The target was a DUF982 domain-containing protein from Hyphomicrobiales.

Target sequence: MAEDHFEVVTIETDQPGRLANITNTRQAAERLTEKWPAAHKGALYRKAVKACVDHLRGKKDAGAVRKAFIGAAREADIFVREGRHFG

Starting nanobody, numbered sequentially along the chain: QVQLQESGGGLVQAGGSLRLSCTYSGQISDNTVFGWFRQAPGKERETVATINTDDGFTQYADAVKGRFTISRDNAKDTVYLEMNSLKPEDTAVYYCASFGRIEGGELHINWGQGTQVTVSS

Folding the sequences together gives this model.
């Protein structure tokens, strides 16, 4: 299910000093669509998008989304940390 | 780009039923997923149900399994959410959404404006 909780991933937002905590595919998909740095949509971004759609279609689990999303966040240089924020 | 419009919300007593409709227009692809989402006051938006456009596979949140049914009527360009055995905890704004990949690998998400469902005791 798209709300299947995964261990938190923390990223920078477009607002200085504000972070976002991502714990499920719906939140990840919204970030990839609306607030992703436009200049940083590379190969790992595209893999994260595919992972999100695949999970929404019942073809991948939440862990696959989390892993792909971390990759995209690192590619875009907005990755902050994983873990330590509980669901 | 897909445009979505919800209808069918309202006030209903616990144990009652309601059917939500989401009329869509614009280009959809084989990979498009339609879903119903809901947001209660003070809570995050959550997925209620989804349906795949290509194979019709459906998924439901545990809280609604056996009570809600998502379906799609291609002739009417409409996605439905049939809600039975409604509980006060189902009270929320319900949103229809579509998720799809476009050429170039980007994700498109389209949201409707939302329709209020209120379930009284």
């Amino acid at each position: 299910m798209a709300e299947d909780h995964f261990e938190v991933v923390t990223i920078e937002t477009d607002q200085p000093g504000r972070l976002a905590n991502i714990t499920n595919t719906r939140q990840a998909a919204e970030r990839l669509t609306e607030k992703w740095p436009a200049a940083h949509k590379g190969a790992l971004y595209r893999k994260a998008v595919k992972a999100c759609v695949d999970h929404l279609r019942g073809k991948k689990d939440a862990g696959a989304v989390r892993k792909a999303f971390i990759g995209a966040a690192r590619e875009a240089d907005i990755f902050v940390r994983e873990g330590r924020h509980f669901g | 780009q897909v445009q979505l419009q919800e209808s069918g919300g309202g006030l209903v007593q616990a144990g009652g039923s309601l059917r939500l409709s989401c009329t869509y227009s614009g280009q959809i692809s084989d990979n498009t997923v339609f879903g119903w989402f809901r947001q209660a006051p003070g809570k995050e938006r959550e997925t209620v149900a989804t349906i795949n456009t290509d194979d019709g596979f459906t998924q439901y949140a545990d809280a609604v399994k056996g009570r809600f049914t998502i379906s799609r009527d291609n002739a009417k360009d409409t996605v439905y959410l049939e809600m039975n055995s409604l509980k006060p905890e189902d009270t929320a704004v319900y949103y229809c959404a579509s998720f799809g990949r476009i050429e170039g690998g980007e994700l498109h998400i389209n949201w409707g404006q939302g329709t209020q469902v209120t379930v009284s005791s």

All structures and binding effects here were computed, not measured, and should be read as predictions.

## F57H in CDR2

The first edit, F57H, replaced a binder phenylalanine that only grazed target R57 and G58. It was predicted to be tolerated, with no clear gain, and the starting design remained the incumbent. Histidine brushed only target R57, while binder W111 gained packing against target R26. Neither ring made much contact, which probably explained the indifference.

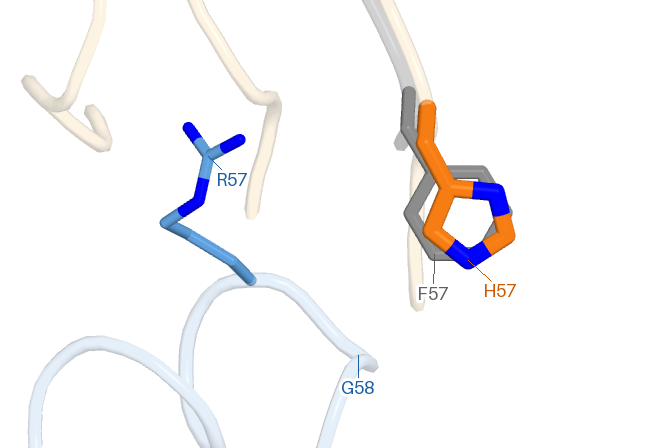
F57H beside target R57 and G58, with the old side chain in gray, the new one in orange and target residues in blue. The close-ups each come from a single predicted structure, whose polar contacts are dashed; the description keeps to bonds found in a majority of the models.

## N52A with F57H

This variant paired F57H with another CDR2 edit, N52A. Binder N52 had packed against target R57 and hydrogen-bonded to its backbone. The variant was expected to be a stronger binder and became the incumbent, carrying both edits forward.

Alanine kept the packing but lost the hydrogen bond, while binder T50 and Q59 gained bonds to the backbone of target L56 and H55, respectively. Since F57H alone had been neutral, N52A was the likely cause. A smaller side chain may have let CDR2 settle better against the target backbone.

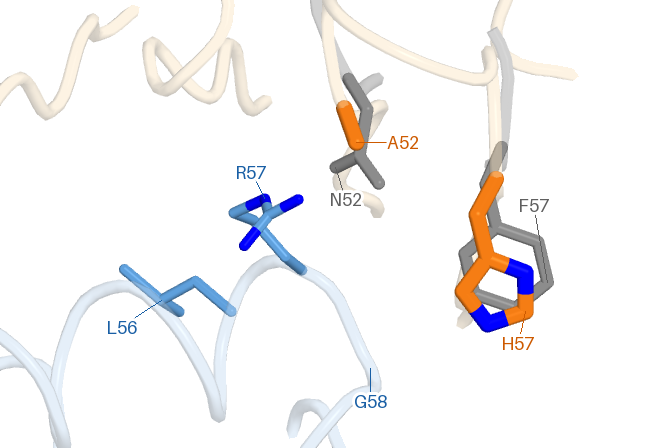
N52A and F57H with target L56, R57 and G58.

## I109M in CDR3

Binder I109 lay against A29, E30 and T33 on a target helix. The edit I109M was predicted to be damaging and was dropped. Methionine reached the same three residues, but binder Q59 lost its packing on target M1, as did binder F99 on target A29. In this background, the longer side chain may have shifted how the binder sat.

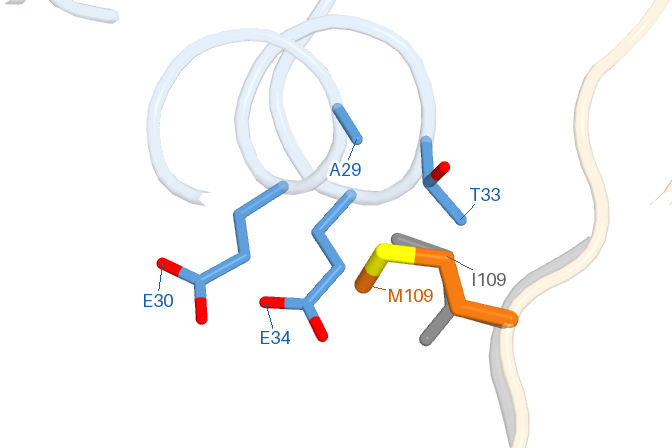
I109M with target A29, E30, T33 and E34.

## D54E in CDR2

D54E lengthened a binder side chain that formed a salt bridge with target R57. Predicted binding was about the same, so the incumbent kept D54. Glutamate made the same bridge, suggesting that the flexible target arginine could accommodate an acid of either length.

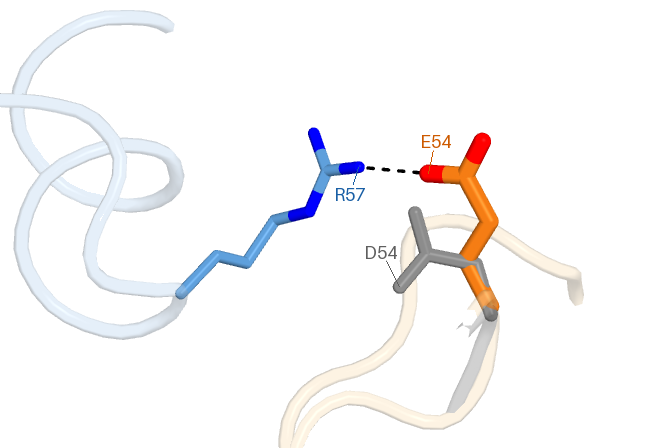
D54E beside target R57.

## R101G, G104R and I109H

Three CDR3 edits came together: R101G, G104R and I109H. Binder R101 had rested on target V49, K50 and V53, binder G104 had skimmed target R46, and binder I109 had covered target A29, E30 and T33. The variant was expected to be a much weaker binder and was discarded.

It could not be placed reliably on the target, leaving its contacts unknown. Stripping away one packing side chain and making another more polar could both have hurt, but no single edit could be blamed.

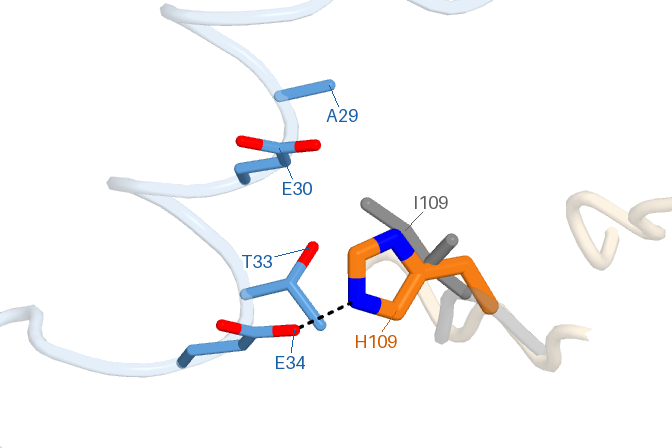
I109H with target A29, E30, T33 and E34.

## L107V in CDR3

L107V shortened the binder leucine that packed against target A29 and V49. This edit was predicted to be severely damaging, and leucine stayed. Valine still met target V49 but exchanged A29 for T33, and binder F99 also lost contact with target A29. Valine branches closer to the backbone and probably lacked the reach to fill this hydrophobic patch between helices.

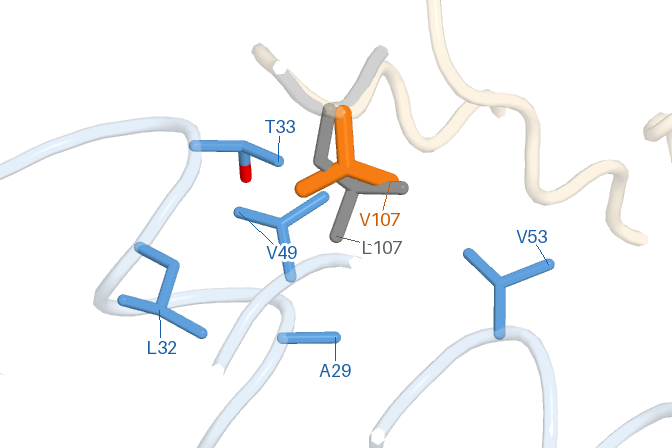
L107V among target A29, L32, T33, V49 and V53.

## R101Q, G104T and H108N

This CDR3 variant combined R101Q, G104T and H108N. Binder R101 had lain across target V49, K50 and V53, while binder G104 just reached target R46 and binder H108 had no consistent partner. The combination was predicted to be advantageous, and all three edits entered the incumbent.

Binder Q101 kept the packing on target V49 and K50 and added a hydrogen bond to the backbone of target R46. Binder T104 and N108 stayed peripheral, and binder E106 gained packing on target K41. The new bond and the removal of a positive charge beside target K50 may have helped, although no edit was tested alone.

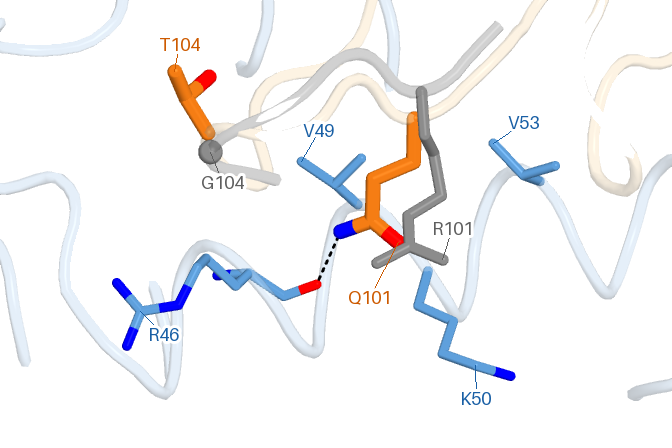
R101Q and G104T with target R46, V49, K50 and V53.

## N31T, T50D and I109R

N31T, T50D and I109R altered one residue in each CDR. Binder N31 had packed against target V53, binder T50 had bonded to the backbone of target L56, and binder I109 had sat on target A29, E30 and T33. A far weaker binder was expected, and the incumbent stood.

Binder T31 and D50 made only glancing contacts, R109 no longer packed on target A29, and binder E44 lost its hydrogen bond to target Q27. Charged aspartate cannot donate a hydrogen bond as threonine does, and arginine suits a nonpolar patch poorly, so either might have contributed.

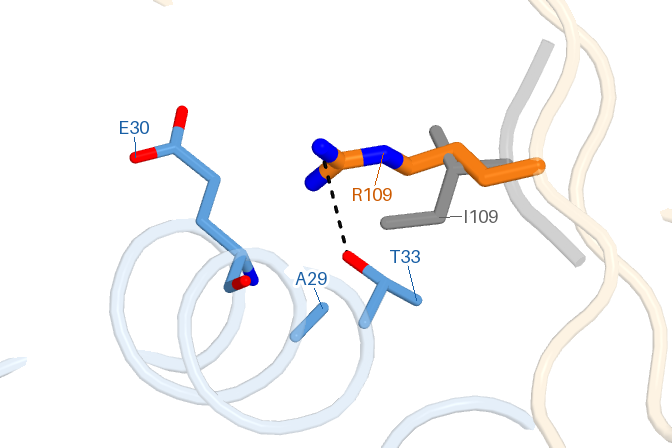
I109R with target A29, E30 and T33.

## T50R, D55S and F99S

Here T50R and D55S in CDR2 joined F99S in CDR3. The old residues had supplied, respectively, a hydrogen bond to the backbone of target L56, a salt bridge with target K59, and packing on target A29 and L56. Together the edits were predicted to be highly damaging, and none was kept.

Binder R50 lay against target L56 without the bond, S55 had no stable contact, and S99 scarcely reached that leucine. Framework hydrogen bonds to target R26 and Q27 also disappeared. Losing both an aromatic ring and a charge pair plausibly loosened the interface.

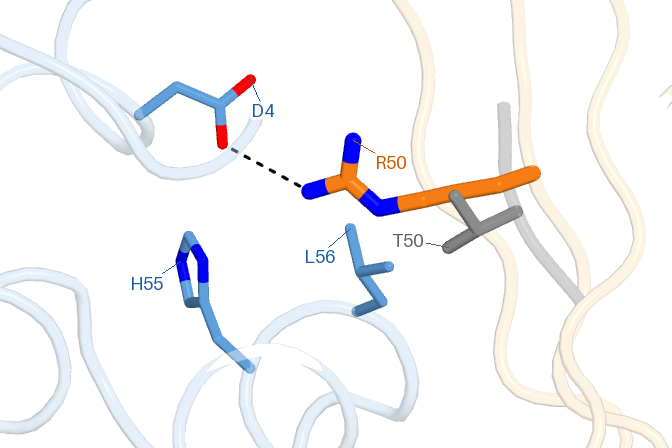
T50R near target D4, H55 and L56.

## A52L, E106D and I109Q

This variant made A52L in CDR2 with E106D and I109Q in CDR3. Binder A52 had touched target R57, and binder I109 had covered target A29, E30 and T33. Binder E106 had packed against target K41 and Y45, forming a salt bridge with the lysine. Expected to be a weaker binder, the variant was set aside.

Binder D106 kept the bridge and hydrogen-bonded to target Y45, but binder Q109 only skimmed its helix. Binder L52 still met target R57, while binder T50 lost its bond to target L56. Crowding in CDR2 was one possible cause.

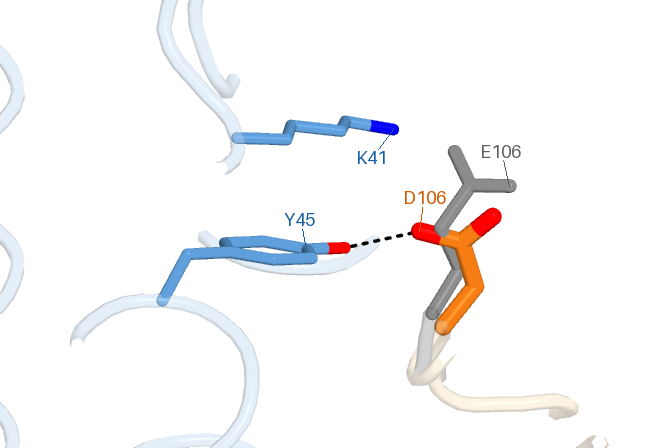
E106D with target K41 and Y45.

## A52L alone

A52L was next made by itself, enlarging the binder alanine beside target R57. The edit was predicted to be very damaging, so alanine remained.

Leucine packed on target R57 and binder N31 gained a backbone hydrogen bond there, but binder T50 and Q59 lost their bonds to target L56 and H55, respectively. The salt bridge from binder D55 to target K59 broke too. Those two lost hydrogen bonds had arrived with N52A, supporting the inference that this position needed a small residue. The preceding variant's other edits had apparently softened the damage.

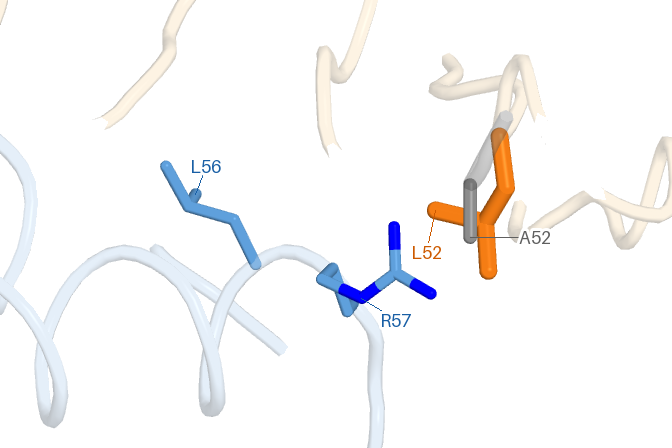
A52L beside target L56 and R57.

## Q59T with F99M

Q59T in CDR2 was paired with F99M in CDR3. Binder Q59 had bonded to the backbone of target H55 and L56 and packed on target M1 and G58, while binder F99 spanned target A29 and L56. The pair was predicted to be damaging and was not adopted.

Threonine made neither bond, and methionine packed only on target L56. Glutamine's reach and phenylalanine's broad ring may both have mattered.

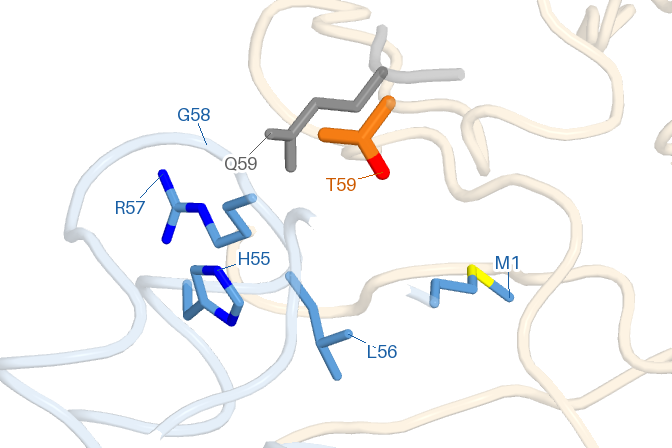
Q59T with target M1, H55, L56, R57 and G58.

## N31M with T50R

N31M changed the CDR1 residue resting on target V53, and T50R replaced the CDR2 threonine bonded to the backbone of target L56. The edits were predicted to be tolerated but brought no advantage, leaving the incumbent unchanged.

Binder M31 packed against target R57. Binder R50 lay on target M1 and L56 and formed a salt bridge with target D4. These gains may have offset lost hydrogen bonds to target Q27, H55 and L56. The result also pointed toward the serines as the trouble in the earlier T50R variant.

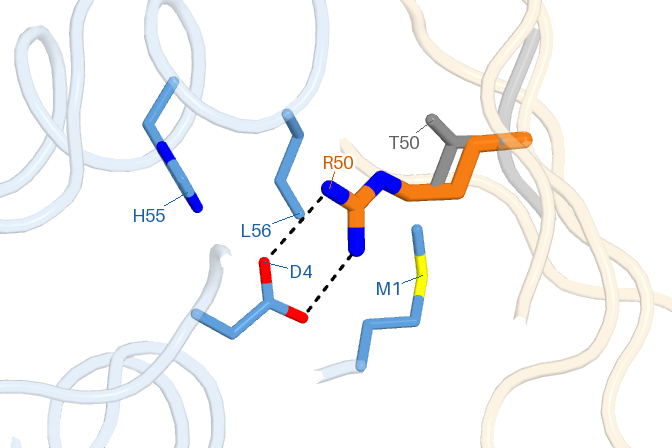
T50R with target M1, D4, H55 and L56.

## N31E, V33M and I109T

The CDR1 edits N31E and V33M came with I109T in CDR3. Binder N31 had contacted target V53, binder V33 target L56 and R57, and binder I109 target A29, E30 and T33. This variant was expected to be a much weaker binder and went no further.

Binder M33 retained both partners, but E31 made only faint contacts and T109 merely brushed target T33. Binder E44 also lost its bond to target Q27. Poorer packing at binder positions 31 and 109 was a plausible explanation, though the edits were not separated.

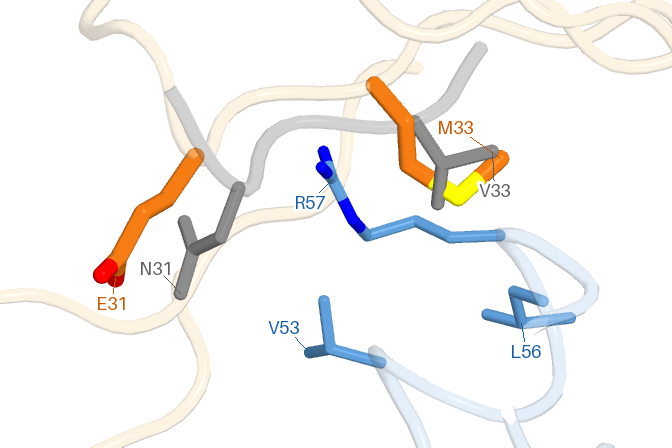
V33M and N31E with target V53, L56 and R57.

## Q101P, T104K and G105H

Q101P, T104K and G105H all fell in CDR3. Binder Q101 had bonded to the backbone of target R46 and packed on target V49 and K50. Binder T104 and G105 had grazed target R46, with the glycine also near target Y45 and V49. The set was predicted to be neutral, and the incumbent was retained.

Binder P101 and K104 had no lasting target contacts, but H105 packed on target R46. Binder I102 picked up target V49 and V53, and binder L107 moved from the first of those valines to the second. The loop seemed to compensate by repacking.

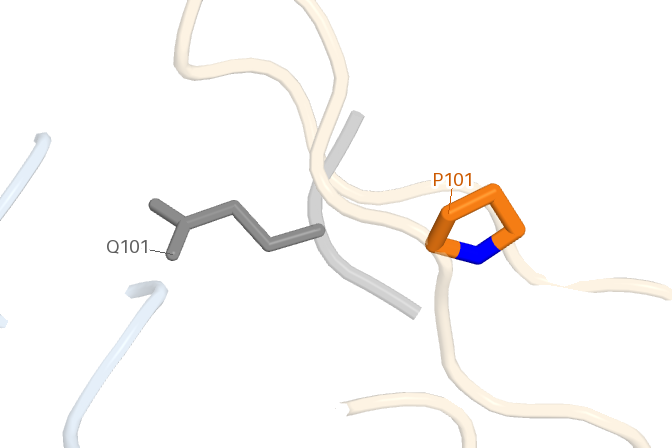
Q101P, with the old binder laid onto the new pose and no target residue close enough to draw.

## I109M in the edited CDR3

I109M was tried again, now alongside Q101, T104 and N108, with the binder's isoleucine still resting on target A29, E30 and T33. This time it was predicted to be advantageous, and the variant became the incumbent.

Methionine touched the same three residues, so its contacts did not explain the gain. The losses elsewhere that had accompanied it earlier did not recur, perhaps because the edited loop accommodated it better.

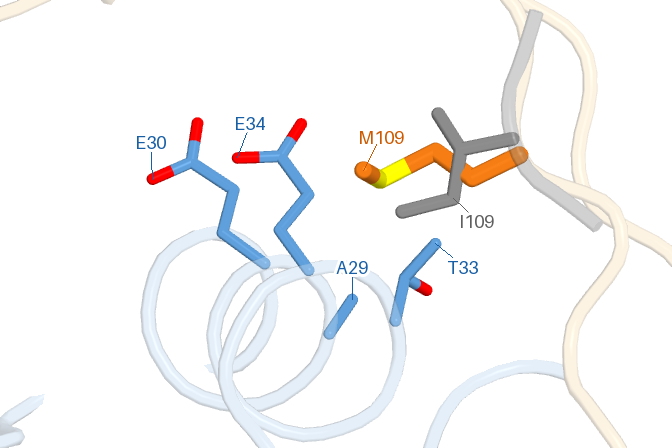
I109M in the edited CDR3, with target A29, E30, T33 and E34.

## The resulting design

The best design carried N52A, F57H, R101Q, G104T, H108N and I109M. It was expected to be a much stronger binder than the starting nanobody, and its interface was modelled with confidence.

Final sequence: QVQLQESGGGLVQAGGSLRLSCTYSGQISDNTVFGWFRQAPGKERETVATIATDDGHTQYADAVKGRFTISRDNAKDTVYLEMNSLKPEDTAVYYCASFGQIETGELNMNWGQGTQVTVSS

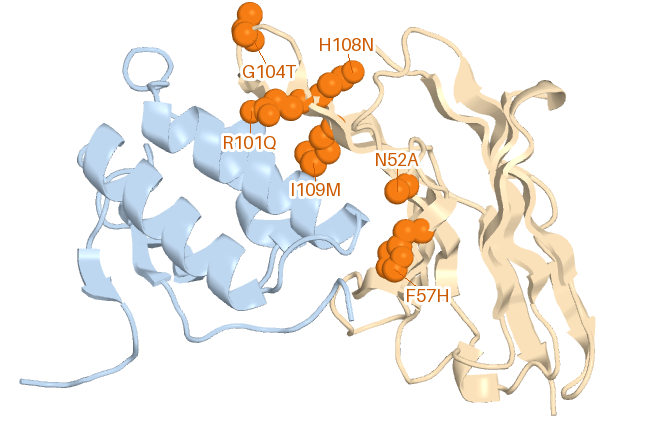
The final complex, with the target in pale blue, the binder in pale orange and side chains that differ from the start as orange spheres.

## What the predictions favored

Around target H55 to K59, the predictions favored a small residue at binder position 52, with binder T50 and Q59 hydrogen-bonding to the target backbone. Acids at binder positions 54 and 55 paired with target R57 and K59, and either acid served at 54. Unedited framework residues also held target R26, E3 and M1.

On the target helices, the predictions favored substantial hydrophobic side chains: binder F99 on target L56, binder L107 on target A29 and V49, and isoleucine or methionine at binder position 109, depending on the surrounding loop. Binder E106 paired with target K41, and neutral Q101 suited the surface by target K50, although a repacked loop could do without it.

The changes to avoid were added bulk at binder position 52 and a shorter side chain at 107. Every variant with a polar or charged residue at 109, or without F99, was also expected to be a weaker binder, though each carried other edits as well.